The target is a bacterial ferrous iron transporter FeoA-like domain-containing protein.

Target sequence: MALVEVNKGIKVVLNNIAYGASLKRKLQDMGLTPGVEFTVISKTSHGPLIIELRGARVALGRGIAEKIDVSIA

Starting minibinder sequence: SEEEEDEEEERRLLREALEAAREAGLSPEKVRRYFEEMVEDGKGELVLIIKVSPEYAAKNGKPRVIVIDENGNEIPLPQ

This is the structural model for those sequences.
Amino acid sequence: MALVEVNKGIKVVLNNIAYGASLKRKLQDMGLTPGVEFTVISKTSHGPLIIELRGARVALGRGIAEKIDVSIA
Amino acid sequence: SEEEEDEEEERRLLREALEAAREAGLSPEKVRRYFEEMVEDGKGELVLIIKVSPEYAAKNGKPRVIVIDENGNEIPLPQ
Repeated sequence: MALVEVNKGIKVVLNNIAYGASLKRKLQDMGLTPGVEFTVISKTSHGPLIIELRGARVALGRGIAEKIDVSIA
Repeated sequence: SEEEEDEEEERRLLREALEAAREAGLSPEKVRRYFEEMVEDGKGELVLIIKVSPEYAAKNGKPRVIVIDENGNEIPLPQ
């Protein structure tokens, strides 16, 4: 499912990032690699999604979050 | 209302990012601008790292705030 659809407080597992190779590689370098677990800690109806990933806190634009495929953990 | 709760949450998150920017010696004004673009655009294609992981910090120094554009480029946040 698309990360943008995940409700706050839910832990997920990353499947894939359906984005250009450069952004995908950069996010993977930051720890967003296939199989990683992370939590959606905040979201609003129009603003970014905030995730927490092994001590990192990341705000993702919704256009990017629409292209990140996850499974519920 | 849910809109008011969302706006309050956004302000709290922005405040956290601005504090992280000041702690890191980076421009709070640029961080605010990019955060607001992510909110106002509705479909923003930016990534704002509010806190880097310990592994990233050890590898790259200790920036606490990073903005990445849709092409994977880190946007400079000088003072």

All structures and changes in binding described here come from computation, with nothing measured at the bench.

The first trial changes binder phenylalanine 35 to arginine and lysine 51 to arginine, and is predicted to be strongly deleterious. In the parent, Lys51 makes a backbone hydrogen bond with target Arg57, while Phe35 has no consistent target contact. The variant cannot be placed reliably on the target. A charge in place of the ring may disturb the binder's own packing, but the two effects cannot be separated.

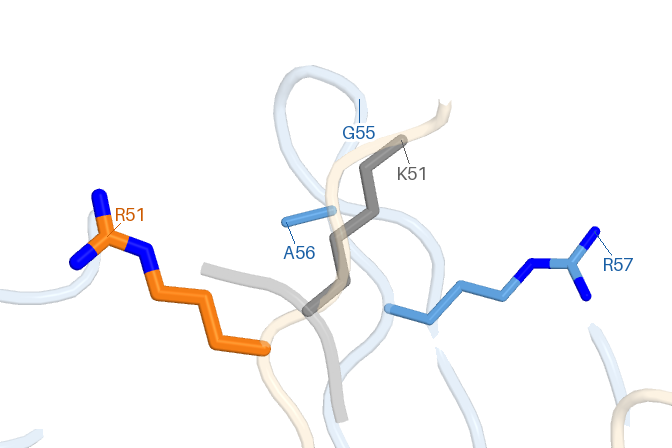
Binder lysine 51 to arginine beside target Gly55, Ala56 and Arg57, with the old side chain gray, the new one orange and the target blue. Only one of the repeated predictions is pictured each time, with dashes for its possible hydrogen bonds; the description keeps to bonds found in a majority of the models.

Binder leucine 48 to valine with glutamate 55 to proline is predicted to be neutral. Val48 keeps the backbone hydrogen bond to target Ala59, and binder position 55 stays off the interface. Elsewhere, binder Asp6 gains a contact with target Lys8, while contacts with target Met30, Arg57 and Leu60 lapse. The parent is retained.

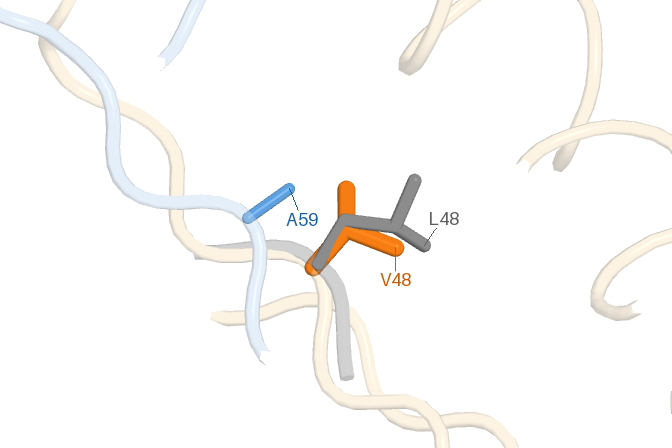
Binder leucine 48 to valine, with target Ala59.

With binder aspartate 6 to serine, the modelled interface improves greatly. Asp6, in the first helix, rests only against target Thr44. Ser6 fits against target Ser42, Lys43 and Thr44, hydrogen bonding with Ser42 and the Lys43 backbone. Binder Glu3 also engages target Thr44 and Ser45, although binder Lys51 loses its backbone bond. The small, uncharged hydroxyl probably lets the helix settle closer to this target loop. This variant becomes the parent.

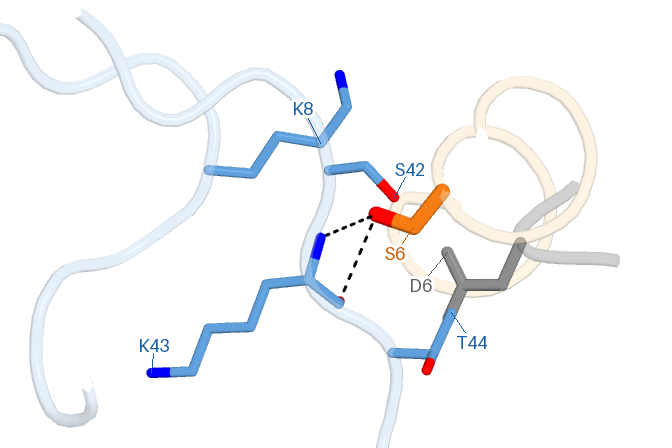
Binder aspartate 6 to serine near target Lys8, Ser42, Lys43 and Thr44, with the old binder overlaid on the new pose.

The next trial, binder methionine 38 to phenylalanine and glutamate 45 to aspartate, is computed to be highly unfavorable. Met38, in the second helix, lies against target Pro48, Ala59 and Leu60, and binder Glu45 hydrogen bonds to target Tyr19. No dependable complex emerges for the variant. A rigid ring may not fit where methionine bends, or aspartate may fall short of the tyrosine.

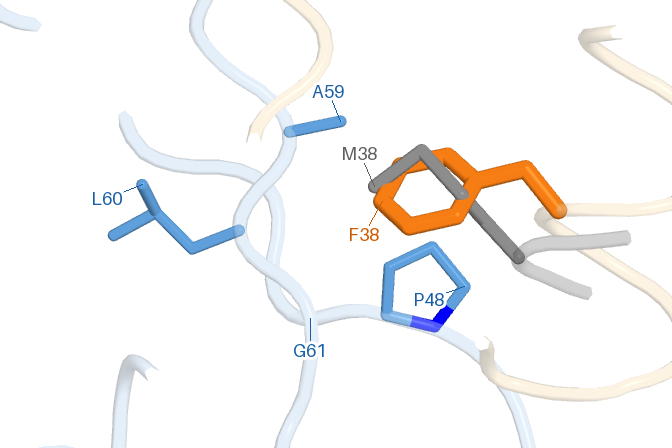
Binder methionine 38 to phenylalanine, with target Pro48, Ala59, Leu60 and Gly61.

Changing glutamate 9 to valine and leucine 13 to phenylalanine, both in the binder's first helix, is predicted to be beneficial. Val9 adds target Ile41 to the existing Ser42 contact. Phe13 keeps leucine's contacts with target Ile50 and Arg57 and extends to Val58 and Ala59. Both plausibly cover more nonpolar surface on the target's strands, and they are carried forward together.

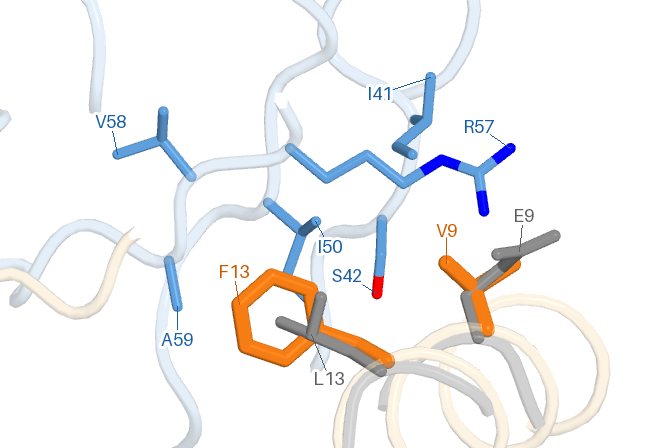
Binder leucine 13 to phenylalanine and glutamate 9 to valine, with target Ile41, Ser42, Ile50, Arg57, Val58 and Ala59.

On changing binder phenylalanine 13 to tryptophan and aspartate 41 to glutamate, the modelled interface deteriorates. Trp13 gains a hydrogen bond to the backbone of target Arg57 but leaves Val58, and binder Glu10 no longer rests on target Thr44. Binder loop position 41 loses a glancing contact with target His46. The larger ring may nudge the helix out of place, though neither substitution is tested alone.

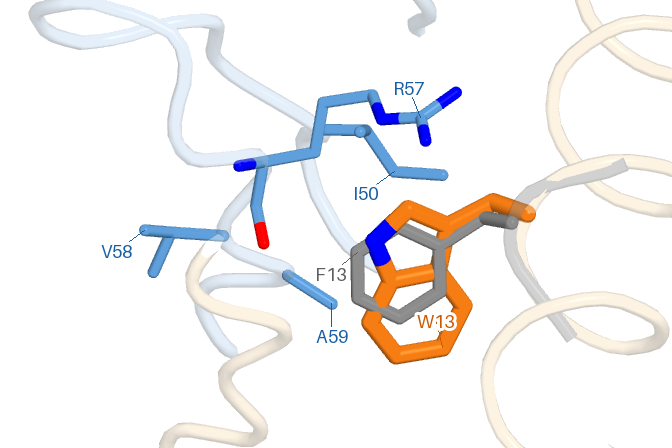
Binder phenylalanine 13 to tryptophan, with target Ile50, Arg57, Val58 and Ala59.

Binder isoleucine 50 to leucine with valine 52 to serine is computed to be favorable. Leu50 preserves the first strand's backbone bond to target Arg57. Just past that strand, where binder Val52 only grazes the target, Ser52 hydrogen bonds to target Gly55 through both backbone and side chain. Binder Tyr56 meets that glycine too, while Phe13 loses target Val58. Longer strand pairing is a likely explanation, and both substitutions enter the parent.

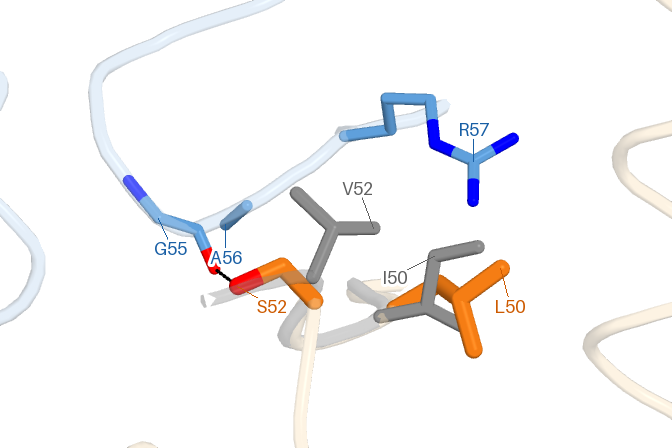
Binder valine 52 to serine and isoleucine 50 to leucine, with target Gly55, Ala56 and Arg57.

Together, binder phenylalanine 13 to glutamine and tyrosine 56 to isoleucine are predicted to be severely deleterious. The parent's Phe13 covers target Ile50, Arg57 and Ala59, and its Tyr56, in the third helix, touches target Gly55. The variant's placement is too uncertain to read new contacts. Polar glutamine is probably a poor cover for that largely nonpolar patch, although losing the tyrosine may contribute.

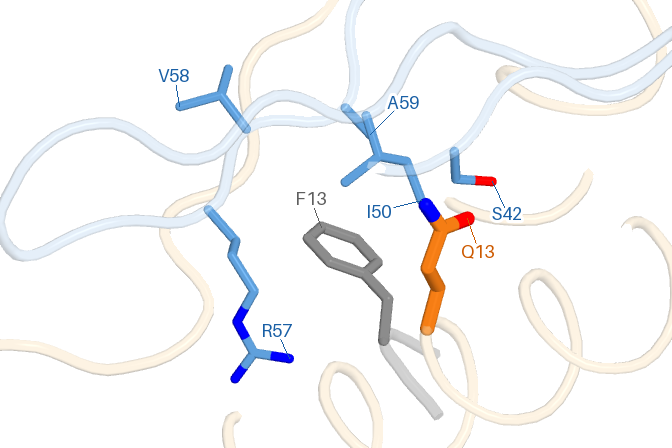
Binder phenylalanine 13 to glutamine, overlaid on the parent's pose, with target Ser42, Ile50, Arg57, Val58 and Ala59.

Another trial pairs binder serine 6 to valine with leucine 48 to glutamate, and is computed to be very unfavorable. No convincing binding mode remains. Valine lacks the hydroxyl that bonds to the backbone of target Lys43, and glutamate puts a charge where the binder's strand pairs with target Ala59. Either could account for the loss.

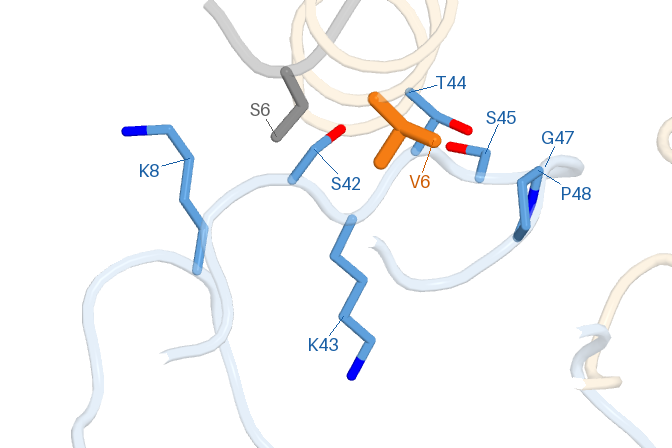
Binder serine 6 to valine, overlaid on the parent's pose, with target Lys8, Ser42 to Ser45, Gly47 and Pro48.

Binder phenylalanine 13 to tyrosine plus valine 47 to phenylalanine is predicted to be deleterious. Tyr13 retains the ring's contacts and adds hydrogen bonds to the target backbone at Arg57 and Ala59. On the binder's strand, Val47 meets target Leu27 and Leu60, and Phe47 reaches target Leu23 and Ile64 as well. Binder Tyr56 loses target Gly55, but the contacts do not really explain the result. Crowding or the cost of burying a hydroxyl might.

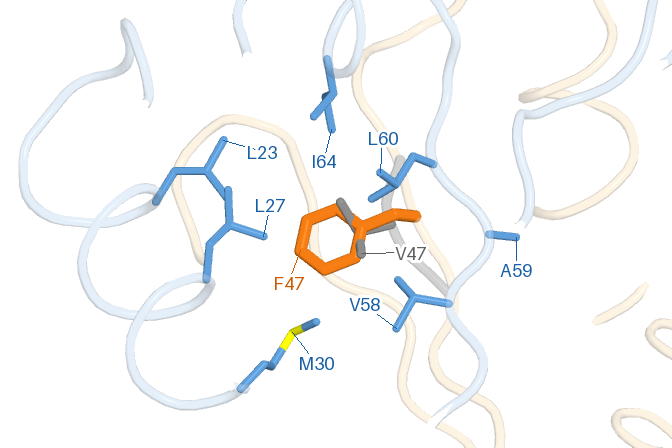
Binder valine 47 to phenylalanine among target Leu23, Leu27, Met30, Leu60 and Ile64.

With binder glycine 44 to tryptophan and serine 52 to threonine, the modelled interface deteriorates. Trp44 gives up the backbone bonds to target Arg62 and Gly63 and merely brushes Gly61 and Ile64. Binder Thr52 likewise loses the hydrogen bonds to target Gly55. The loops at both ends of the strand thus loosen, perhaps because neither accommodates the extra bulk.

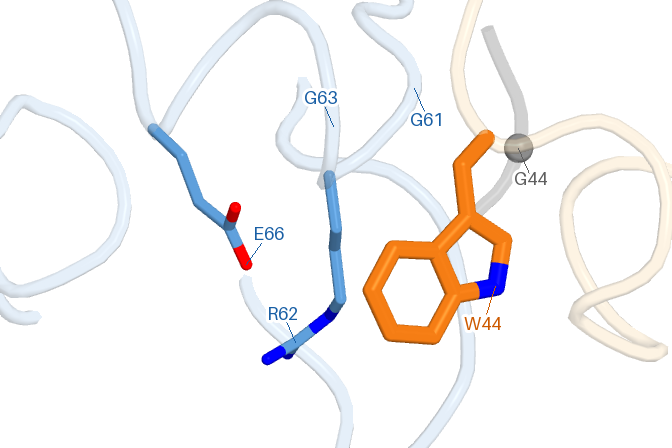
Binder glycine 44 to tryptophan, with target Gly61, Arg62, Gly63 and Glu66.

On its own, binder phenylalanine 35 to asparagine is computed to be strongly unfavorable. In this parent the ring, on the second helix, sits against target Pro48, and without it the model finds no trustworthy arrangement. Taken with the earlier trial containing arginine here, this suggests a need for a large hydrophobe, whether for the proline or for the binder's own core.

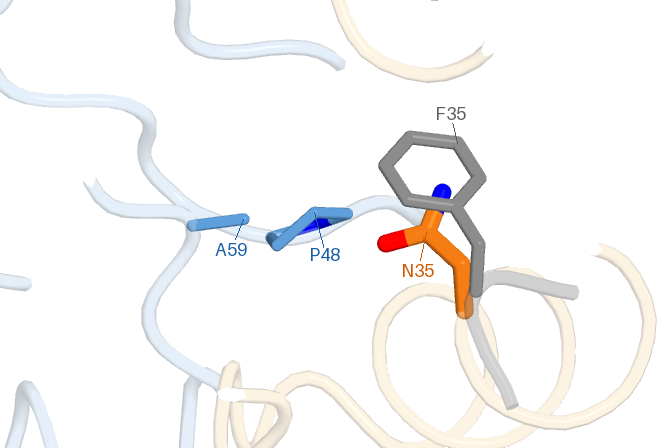
Binder phenylalanine 35 to asparagine, overlaid on the parent's pose, with target Pro48 and Ala59.

Returning binder serine 6 to aspartate while changing glutamate 10 to alanine is predicted to be deleterious. Asp6 forms a salt bridge with target Lys8 but lacks serine's bond to the Lys43 backbone. Binder Ala10 loses glutamate's hydrogen bond to target Thr44, and binder Glu3 loses its hold on that threonine and the target Ser45 backbone. The salt bridge apparently cannot replace this network.

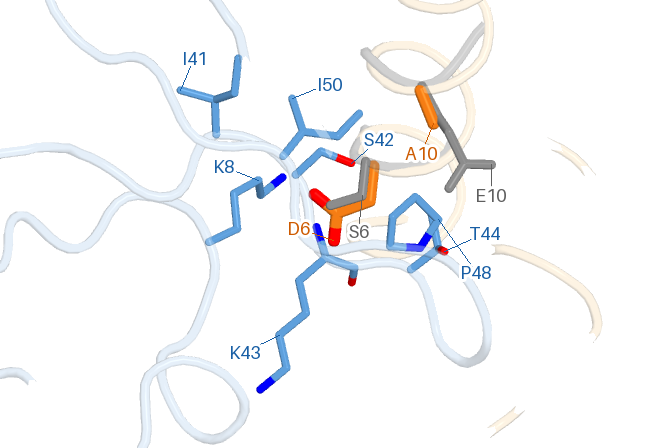
Binder serine 6 to aspartate and glutamate 10 to alanine, with target Lys8, Ile41 to Thr44, Pro48 and Ile50.

After binder glutamate 3 to tyrosine and phenylalanine 13 to tyrosine, the modelled interface deteriorates sharply. Tyr3 touches target Ser45 without glutamate's hydrogen bonds, and Tyr13 trades target Ala59 for Ile41. Binder Leu50 gains packing, but Ser6 loses target Ser42 and binder Glu5 its salt bridge to target Lys8. The first helix seems to shift, and either tyrosine could be responsible.

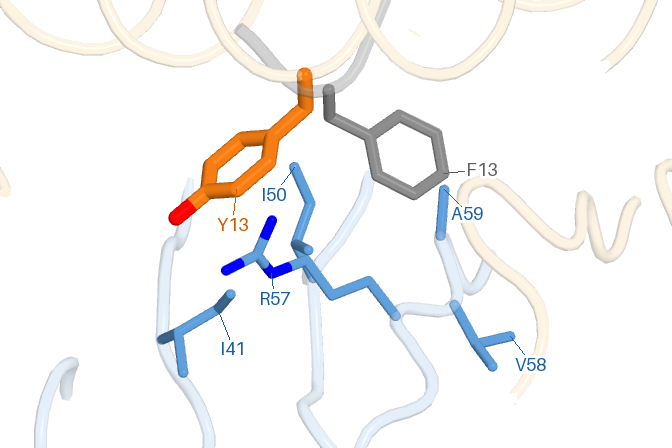
Binder phenylalanine 13 to tyrosine, with target Ile41, Ile50, Arg57, Val58 and Ala59.

Binder glycine 44 to serine, alone, is predicted to be beneficial. Ser44 keeps the backbone bonds to target Arg62 and Gly63, and the gains appear elsewhere: binder Glu45, Val47 and Phe13 add packing against target Tyr19, Ile64 and Val58, respectively, while binder Tyr56 leaves target Gly55. Serine may steady the loop without tryptophan's bulk. The substitution is kept.

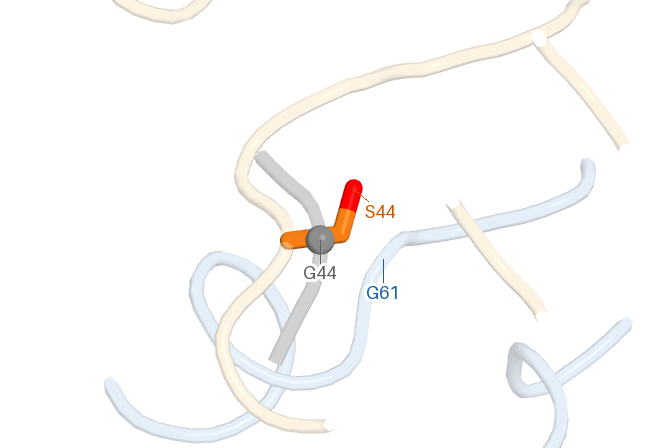
Binder glycine 44 to serine, with target Gly61.

Changing binder glutamate 45 to isoleucine is computed to be unfavorable. Glu45 hydrogen bonds to target Tyr19 and lies against it, Gly63 and Ile64, whereas isoleucine keeps only the Ile64 contact. Binder Ser44 also loses its bond to target Arg62, and binder Val47 its contact with target Ile64. Glutamate's long, polar side chain probably helps position the whole loop.

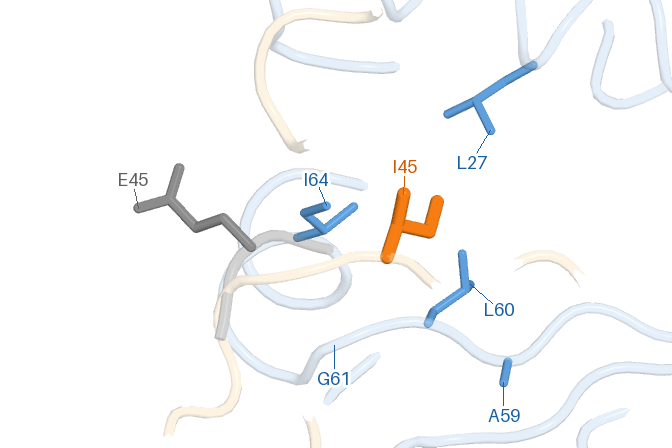
Binder glutamate 45 to isoleucine near target Leu27, Ala59, Leu60, Gly61 and Ile64, with the old binder overlaid on the new pose.

The best design carries Ser6, Val9, Phe13, Ser44, Leu50 and Ser52. Its interface is confidently modelled and predicted to be far better than the starting one.

Final sequence: SEEEESEEVERRFLREALEAAREAGLSPEKVRRYFEEMVEDGKSELVLILKSSPEYAAKNGKPRVIVIDENGNEIPLPQ

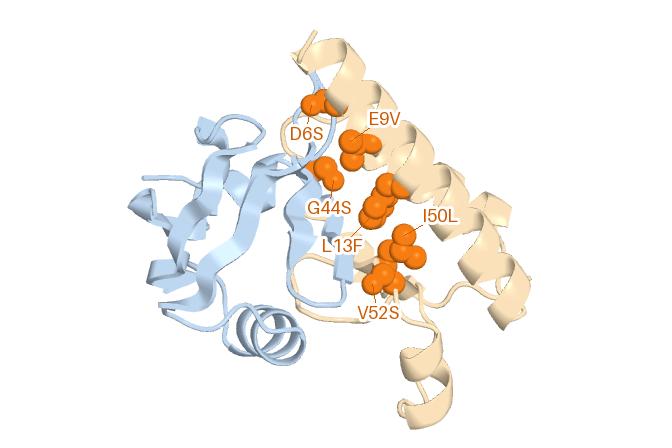
The final complex, with the target pale blue, the binder pale orange and side chains that differ from the start as orange spheres.

The predictions favor a binder whose residues 44 to 52 pair, backbone to backbone, with the target from Gly63 back to Gly55, with a small serine at each end. Along this stretch, binder Val47 and Ile49 supply aliphatic packing against target Leu27, Met30, Val58, Leu60 and Ile64, while binder Glu45 reaches target Tyr19. The binder's first helix does best with polar Glu3, Ser6 and Glu10 facing target Ser42 to Ser45, followed by nonpolar Val9 and Phe13 over the target's strands. Hydrophobic binder Phe35 and Met38 cover target Pro48. Salt bridges from binder Glu16 and Glu74 to target Arg57 and Lys26 persist, though no trial tests them.

The predictions disfavor a polar residue at binder position 35 and isoleucine at 45. Less certainly, since the evidence comes from paired substitutions, they also disfavor large rings at binder positions 3, 38, 44 and 47, a charge at 48, and polar or larger replacements for Phe13. Extra contacts seem to help only when the backbone pairing and the first helix's hydrogen bonds stay in place.